Nanobody swaps against a Kangiella Roadblock/LAMTOR2 protein

The target is a Roadblock/LAMTOR2 domain-containing protein from Kangiella, possibly just one domain of it, and the binder is a 126-residue nanobody.

Target sequence: MNKQHLENTFDVFINKYFDLEMISLCTADGFGILHKSKGKSDVELDRLSAITSSLVSLGDASSNQVIGGALNSTIVETDNGNLLIKKITMADKPLVLSIVTSKKMLLGEANYLIGQCEKRLSASF

Starting nanobody: DVQLVESGGGLVQAGGSLRLSCAASGFTVSRSATYWGRQAPGKGREWVSGIVGKDGYTAYASSVKGRFTISRDNAKNTLYLQMNNLKPEDTALYYCVKPRQPPASLWAPLDENDYWGQGTQVTVSS

Co-folded model of the target and the binder:
Amino acid sequence: MNKQHLENTFDVFINKYFDLEMISLCTADGFGILHKSKGKSDVELDRLSAITSSLVSLGDASSNQVIGGALNSTIVETDNGNLLIKKITMADKPLVLSIVTSKKMLLGEANYLIGQCEKRLSASF
Amino acid sequence: DVQLVESGGGLVQAGGSLRLSCAASGFTVSRSATYWGRQAPGKGREWVSGIVGKDGYTAYASSVKGRFTISRDNAKNTLYLQMNNLKPEDTALYYCVKPRQPPASLWAPLDENDYWGQGTQVTVSS
Repeated sequence: MNKQHLENTFDVFINKYFDLEMISLCTADGFGILHKSKGKSDVELDRLSAITSSLVSLGDASSNQVIGGALNSTIVETDNGNLLIKKITMADKPLVLSIVTSKKMLLGEANYLIGQCEKRLSASF
Repeated sequence: DVQLVESGGGLVQAGGSLRLSCAASGFTVSRSATYWGRQAPGKGREWVSGIVGKDGYTAYASSVKGRFTISRDNAKNTLYLQMNNLKPEDTALYYCVKPRQPPASLWAPLDENDYWGQGTQVTVSS
């Protein structure tokens, strides 16, 4: 993965959408690849990758046990905003893409946005 | 005890190839972040390439992308750097590096307090 492409993609989305507060990409086993946040952030970015990996692991286990299918995404909706986590594939390798939005962004819009981010990340250079 | 032992350096003509090896012990390379770094004479340390996690995500410095390939053999717990189309500016002491803390980014700065091997010298003649 090209660093400049990742940074440019994250910068485009962070700068375009006022209510998009953070974009994060990590490995399925919790190693951070790149994180970008809007303005000041109190979030420990290295801990976010581990938390996201744990949520995906629990989501996968629940999906397989209860529904019989693989997890596609997880949404954490709160009084102050939303965390969307999506399993993606780039160059045939699994990754986890996450965004944090303010409460003002509708979940449908956030879900569309994370999908557009995935498309741009996977685009050929 | 984390140990990193590099080998495979040498003298090669410009345009040539070398393959570096790093035998690792005291940790599992397939569950870690590991890097190749280098230090040219009179210069600071430069991050060259990294491989991360069980799925083996790789990244490269722009100066080596397309010429160098990082890989690993998980059964031998060994990291490799295949260097092709070598240039005189690739002349450096090459190090295998393991961060002490999981990095927040693939392109995290190298830290002198990380685990470093002794290095293997690569010299590219013009």

Numbering is sequential along each chain, not by an antibody scheme. The target's site spans a loop and strands from Thr27 to Ile33, a strand at Lys93 to Leu95, the N-terminus, and a helix around Asp46. Initially, the binder's CDR1 and CDR2 meet target Phe31, CDR2 also reaches Lys93 to Leu95, and CDR3 runs alongside target Ile33.

All structures and outcomes here come from computation, not experiment. Each mutant carries two swaps in the binder and is compared with the parent, the best design so far.

1. Quick check on D55W/S105N: predicted gain, loss, or wash? Result: gain. In CDR2, Asp55 touches target Pro94 and hydrogen-bonds through its backbone to Lys93, whereas Trp55 spreads over target Ala28, Asp29 and Pro94. In CDR3, Asn105 gives up serine's hydrogen bond to the target's Ile33 backbone. The broad ring plausibly helps by covering more surface, though neither swap is tested alone. This mutant becomes the parent.

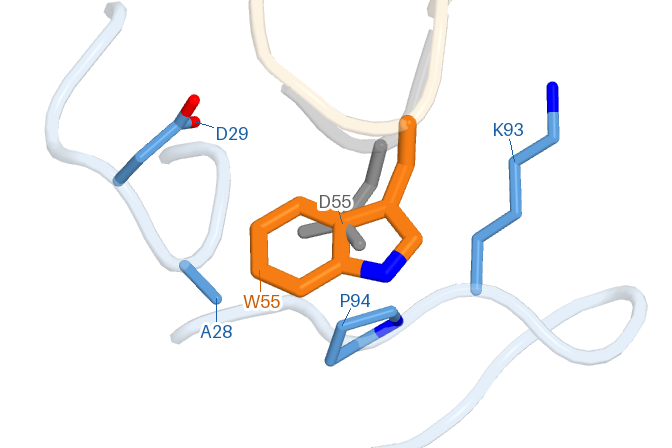
D55W near target Ala28, Asp29, Lys93 and Pro94, with the old side chain gray, the new one orange and target residues blue. The close-ups each come from a single predicted structure, whose polar contacts are dashed; only those that persist from model to model count as bonds in the text.

2. Does V52I/Y57R weaken or strengthen the predicted association? Result: it weakens it greatly. In the parent's CDR2, Val52 rests on target Phe31, and Tyr57 lies against target Met1, Thr27, Lys93 and Leu95. The mutant has no reliable pose, so its contacts are unknown. Arginine may suit a largely nonpolar patch beside a lysine poorly, and isoleucine may crowd Phe31. The parent stays.

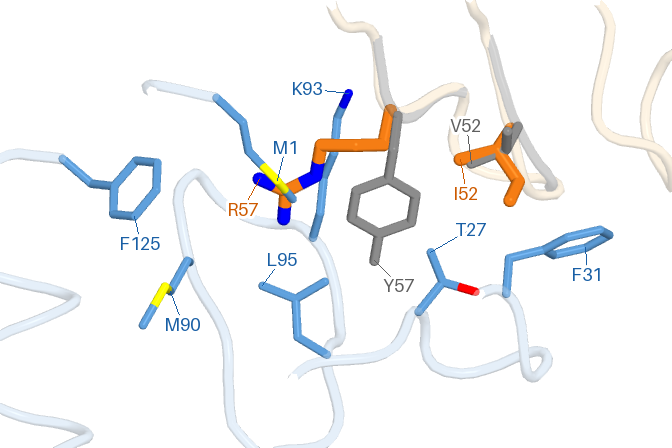
V52I/Y57R overlaid on the parent's pose, near target Thr27, Phe31, Lys93 and Leu95.

3. Claim: S32L/G53M and the parent are predicted to bind about equally. True or false? Result: false; the mutant is predicted to bind far worse. Ser32 in CDR1 grazes target Phe31, and Gly53 in CDR2 grazes target Asp29 and Phe31. No dependable pose emerges with the larger side chains, perhaps because there is little room here. Neither swap is kept.

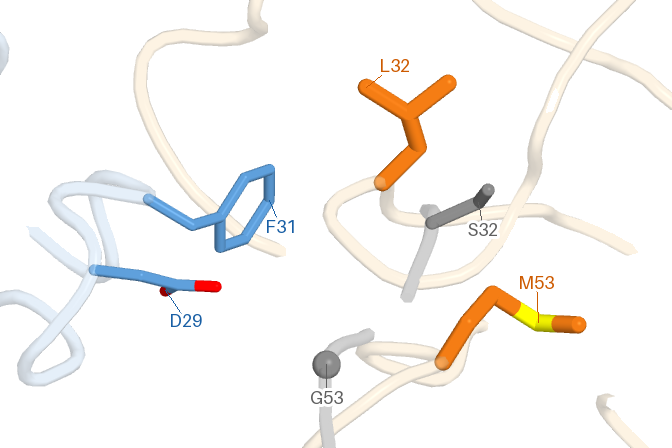
S32L/G53M beside target Asp29 and Phe31.

4. With A104R/L106F, would the binder be expected to hold on more firmly? Result: no, about as firmly as before. In CDR3, Arg104 keeps alanine's backbone hydrogen bond to target His35 and adds salt bridges to Asp42 and Asp46. Phe106 reaches target Met1 and Thr27 but loses leucine's backbone bond to Gly32. Exposed salt bridges often yield little, since both charges must shed water, or the swaps may offset each other. The parent is unchanged.

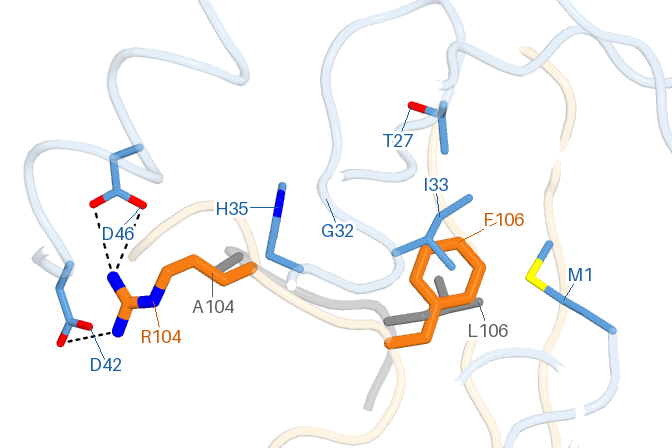
A104R/L106F with target Met1, Gly32, Ile33, His35, Asp42 and Asp46.

5. Would V52W/Y57L make predicted binding worse or better? Result: far worse. Trp52 loses valine's contact with target Phe31 and finds no lasting replacement. Leu57 touches target Met1, Ile33 and Lys93, but loses tyrosine's hold on Thr27, Pro94 and Leu95. Binder Gly56 also loses its backbone bond to target Lys93, suggesting that CDR2 is unseated. Both swaps are dropped.

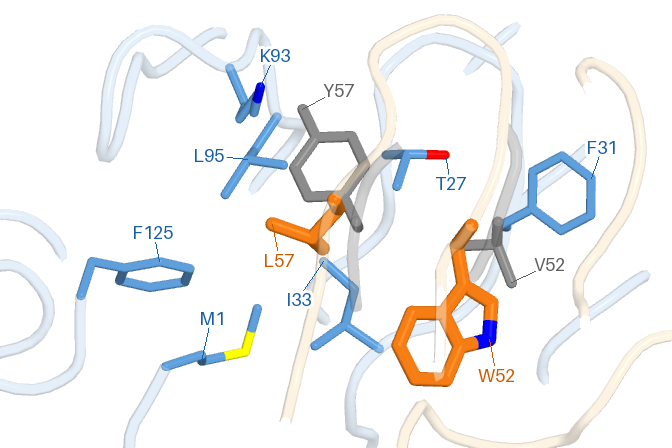
V52W/Y57L among target Met1, Thr27, Phe31, Ile33, Lys93 and Leu95.

6. Is Y57F/Q101K a predicted gain, loss, or wash? Result: gain. Phe57 keeps the ring's contacts with target Met1, Thr27, Lys93 and Leu95, while tyrosine's hydrogen bond to the Pro94 backbone disappears, so the hydroxyl seems dispensable. CDR3 position 101 has no consistent target contact as glutamine or lysine. Binder Leu106 picks up target Met1, but the contacts do not clearly explain the improvement. Both swaps carry forward.

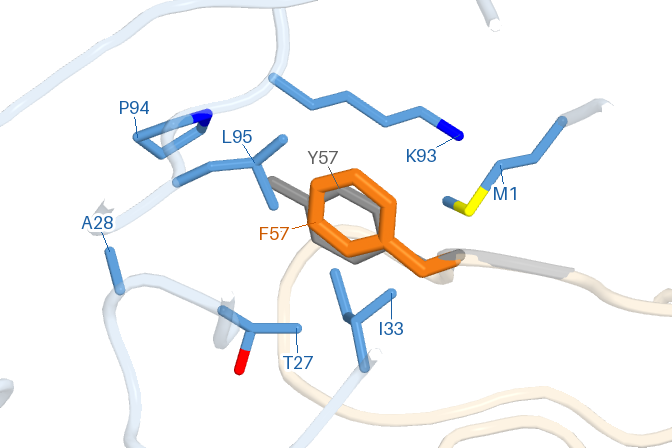
Y57F with target Met1, Thr27, Lys93, Pro94 and Leu95.

7. Does R31Y/G53T weaken or strengthen the modelled association? Result: it weakens it sharply. The parent's Arg31, in CDR1, only skims target Phe31, as does Gly53, and the mutant cannot be placed with confidence. Branched threonine may not fit where glycine does, although the tyrosine could also be responsible. The parent stands.

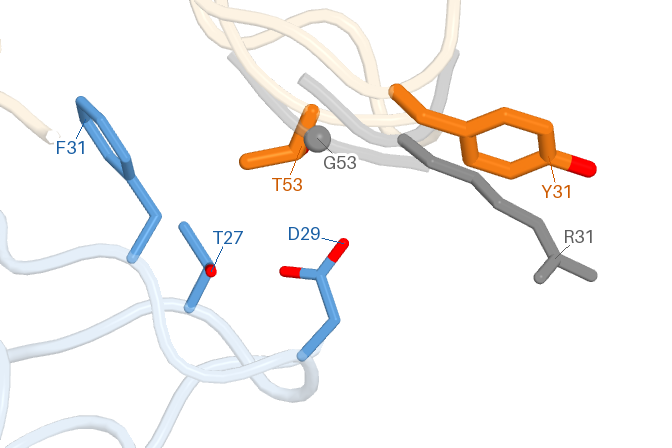
R31Y/G53T near target Thr27, Asp29 and Phe31.

8. Claim: F57W/W107H leaves predicted binding about the same. True or false? Result: false; it is far worse. Trp57 trades phenylalanine's contact with target Met1 for Met90 and Phe125. In CDR3, Trp107 covers target Met1, Lys3 and Leu6, but the smaller, more polar His107 retains only Lys3. Binder Leu106 also loses its backbone bond to target Ile33. Uncovering the target's N-terminus is a plausible cost, though the larger ring at 57 may contribute. Neither swap is kept.

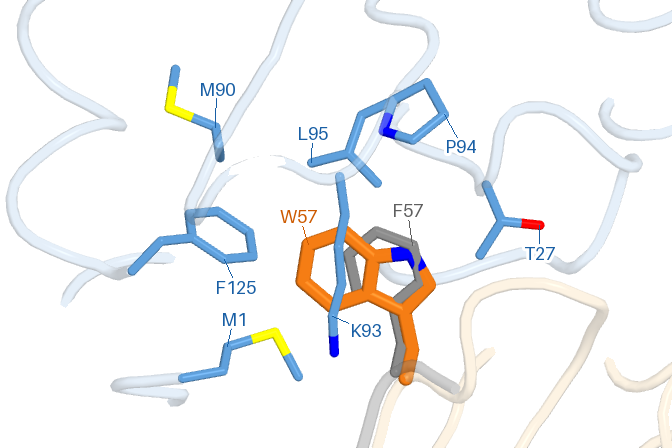
F57W with target Met1, Thr27, Met90, Lys93, Leu95 and Phe125.

9. Would V52S/T58I be expected to give a firmer hold? Result: no, a much looser one. Ser52 leaves target Phe31 and merely brushes Thr27, while Ile58, also in CDR2, loses threonine's faint contact with target Met1. Since Thr58 touches so little, losing valine's nonpolar fit against Phe31 is the likelier cause. The parent stays.

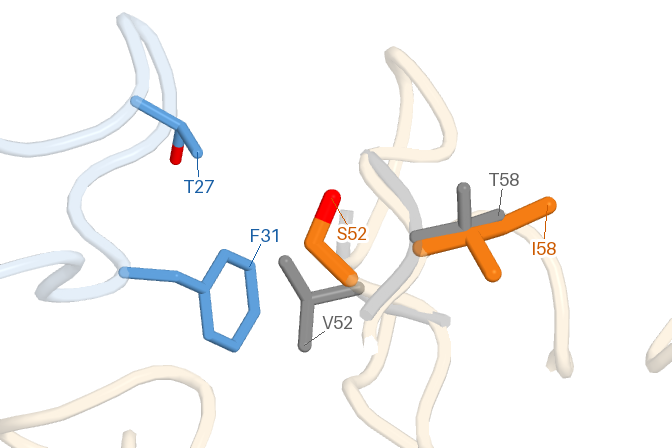
V52S/T58I near target Thr27 and Phe31.

10. Would W55Y/N105I make modelled binding worse or better? Result: neither. Tyr55 preserves most of tryptophan's footprint, covering target Ala28, Asp29 and Pro94 and bonding through its backbone to Lys93. Ile105 settles against target Gly32, Leu45 and Asp46, where asparagine makes only glancing contact with the Gly32 to Leu34 stretch, but neighbouring CDR3 backbone bonds rearrange. Either aromatic ring appears workable at 55. The parent is retained.

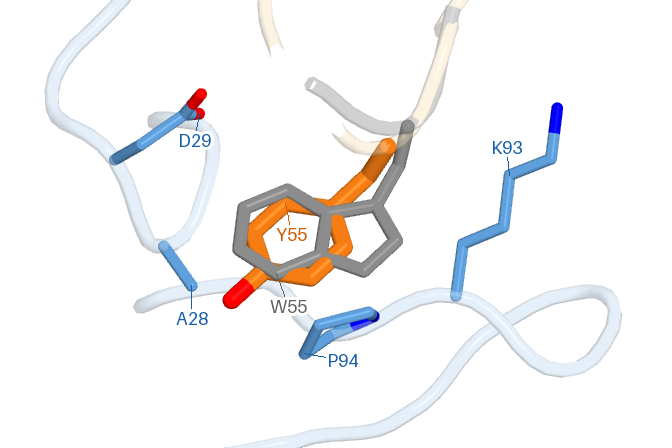
W55Y with target Ala28, Asp29, Lys93 and Pro94.

11. Quick check on A33V/N105Y: predicted gain, loss, or wash? Result: loss. In CDR1, Ala33 sits against target Phe31, yet the larger Val33 hardly meets it. Tyr105 gains packing against target Gly32, Ile33 and Leu45, while CDR3 trades backbone bonds to target His35 and Ile33 for one to Gly32. Similar rearrangement accompanies the tie in mutant 10, so the poorer fit at Phe31 may matter more. Both swaps are dropped.

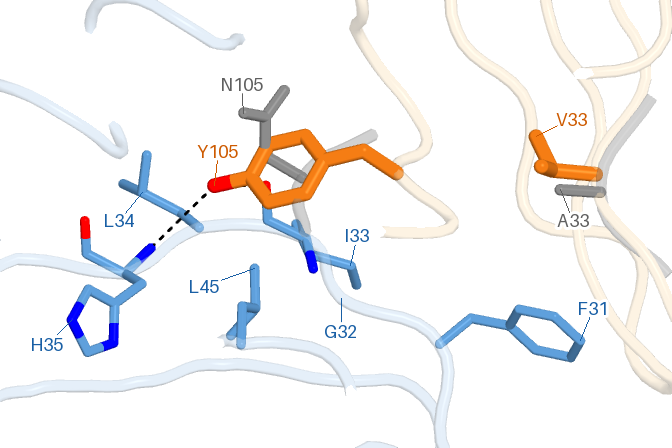
A33V/N105Y with target Phe31, Gly32, Ile33 and Leu45.

12. Does P102N/L106W weaken or strengthen the predicted association? Result: it weakens it. In CDR3, Pro102 just reaches target Asp46, whereas Asn102 lies on Phe31. Trp106 touches target Met1 and Ile33 but loses leucine's backbone bonds to Gly32 and Ile33, and binder Trp55 loses its bond to target Lys93. A bulky ring, or the loss of proline's rigidity, may pull the loop off the target strand. The parent stands.

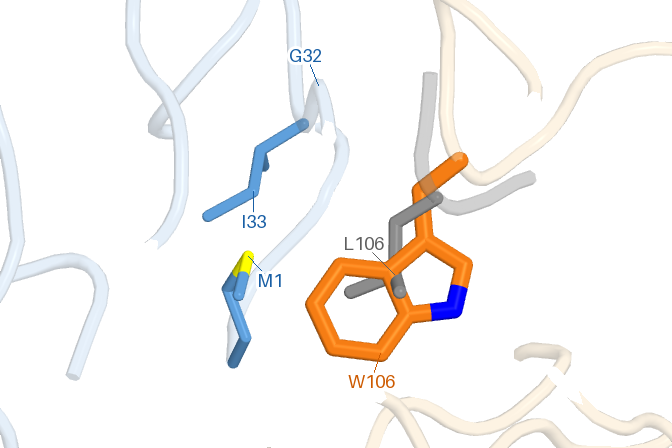
L106W beside target Met1, Gly32 and Ile33.

13. Claim: A33P/N105G and the parent are expected to bind about equally. True or false? Result: false; the mutant is expected to bind worse. Pro33 still meets target Phe31, while Gly105 retains only a light touch on target Gly32. Backbone bonds from binder Trp55 to target Lys93 and from binder Ala104 to target His35 vanish. Proline may distort CDR1, or glycine may loosen CDR3. Neither swap carries forward.

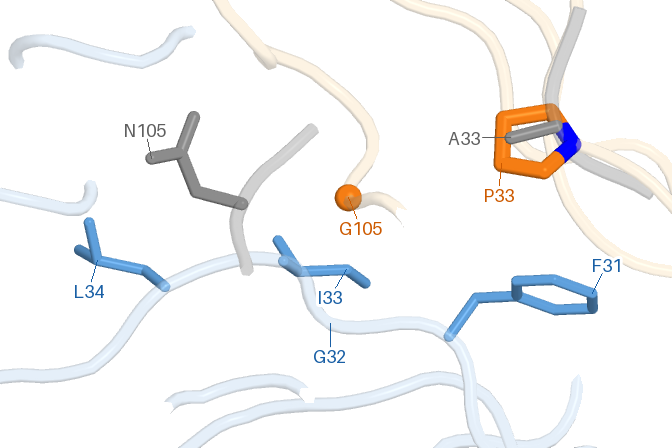
A33P/N105G with target Phe31, Gly32, Ile33 and Leu34.

14. With V29L/P103H, is the binder predicted to hold on more firmly? Result: yes. CDR1 position 29 makes no stable target contact before or after. In CDR3, Pro103 skims target Phe31 and Gly32, but His103 lies against Asp46 and Ala50 on the target's helix. Binder Asn105 now meets target Gly32 and Leu45 and hydrogen-bonds to the Asp46 backbone. This closer fit to the helix probably outweighs the lost backbone bonds to target His35 and Ile33, though an indirect effect of Leu29 is possible. This mutant becomes the parent.

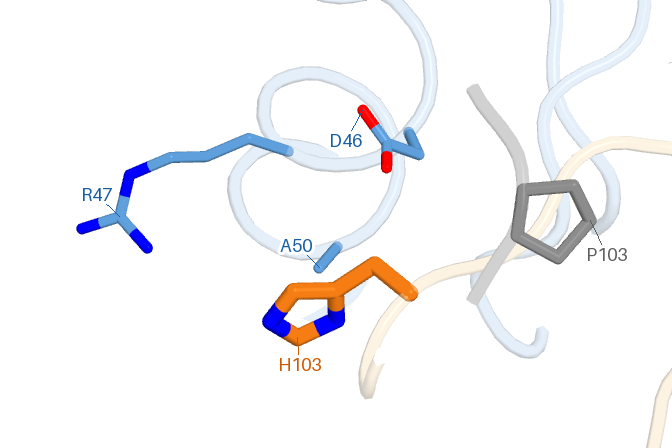
P103H near target Asp46, Arg47 and Ala50, with the earlier binder overlaid on the mutant's pose.

15. Would G53M/L106H make predicted binding worse or better? Result: far worse, with no trustworthy pose. Methionine again replaces the glycine beside target Asp29 and Phe31. Polar histidine replaces a leucine that touches target Met1 and Ile33 and bonds to the Gly32 backbone. The shared outcome with mutant 3 points toward Met53, without clearing His106. The parent stays.

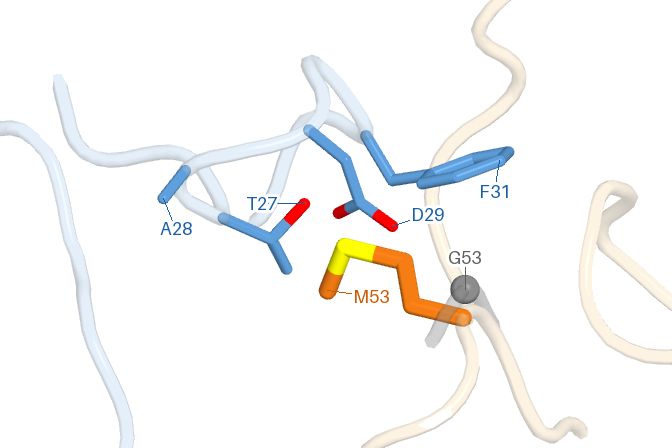
G53M overlaid on the parent's pose, near target Thr27, Ala28, Asp29 and Phe31.

16. Is G53D/W55E a predicted gain, loss, or wash? Result: a large loss. Unlike glycine, Asp53 presses against target Phe31 and hydrogen-bonds to Thr27 and the Asp29 backbone, but it places a negative charge close to Asp29's own. Glu55 keeps target Lys93 and Pro94 while giving up tryptophan's cover of Ala28 and Asp29. Repulsion and lost ring packing probably outweigh the new bonds. Both swaps are dropped.

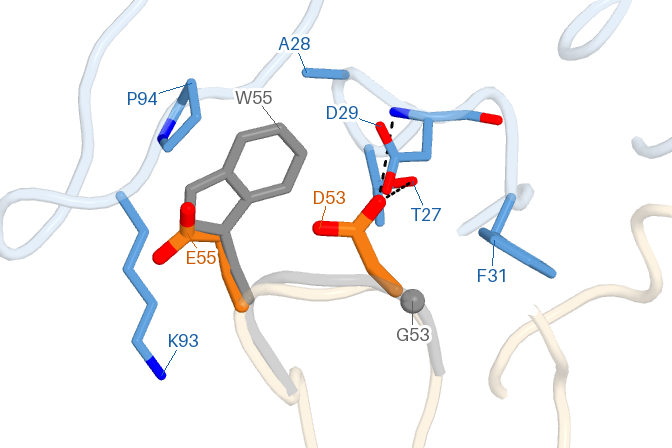
G53D/W55E with target Thr27, Ala28, Asp29, Phe31, Lys93 and Pro94.

The best design is mutant 14, carrying V29L/D55W/Y57F/Q101K/P103H/S105N. It is predicted to bind far better than the start, with a confidently modelled interface in which binder Lys101 forms a salt bridge to target Asp46.

Final nanobody: DVQLVESGGGLVQAGGSLRLSCAASGFTLSRSATYWGRQAPGKGREWVSGIVGKWGFTAYASSVKGRFTISRDNAKNTLYLQMNNLKPEDTALYYCVKPRKPHANLWAPLDENDYWGQGTQVTVSS

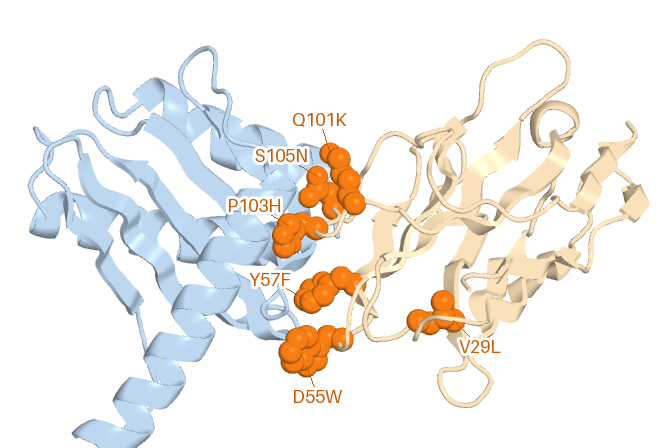
The final complex, with the target pale blue, the binder pale orange and side chains that differ from the start as orange spheres.

What does this target want from a binder? Because the swaps come in pairs, preferences at single positions are inferences. Around target Phe31, the predictions favor compact residues: binder Ala33, Val52 and Gly53. Every mutant altering one of them is predicted to bind worse, and far worse for 52 or 53.

Nearby, the predictions favor aromatic rings: tryptophan or tyrosine at binder position 55, over target Ala28, Asp29 and Pro94, and phenylalanine at 57, against target Met1, Thr27, Lys93 and Leu95. In CDR3, they favor His103 and Asn105 against the target's Asp46 helix, Leu106 with backbone pairing to target Gly32, and Trp107 over the target's N-terminus.

They disfavor extra bulk beside target Phe31, negative charge near target Asp29, and small or polar replacements for the binder's aromatic rings. Added salt bridges or hydrogen bonds do not guarantee a predicted gain.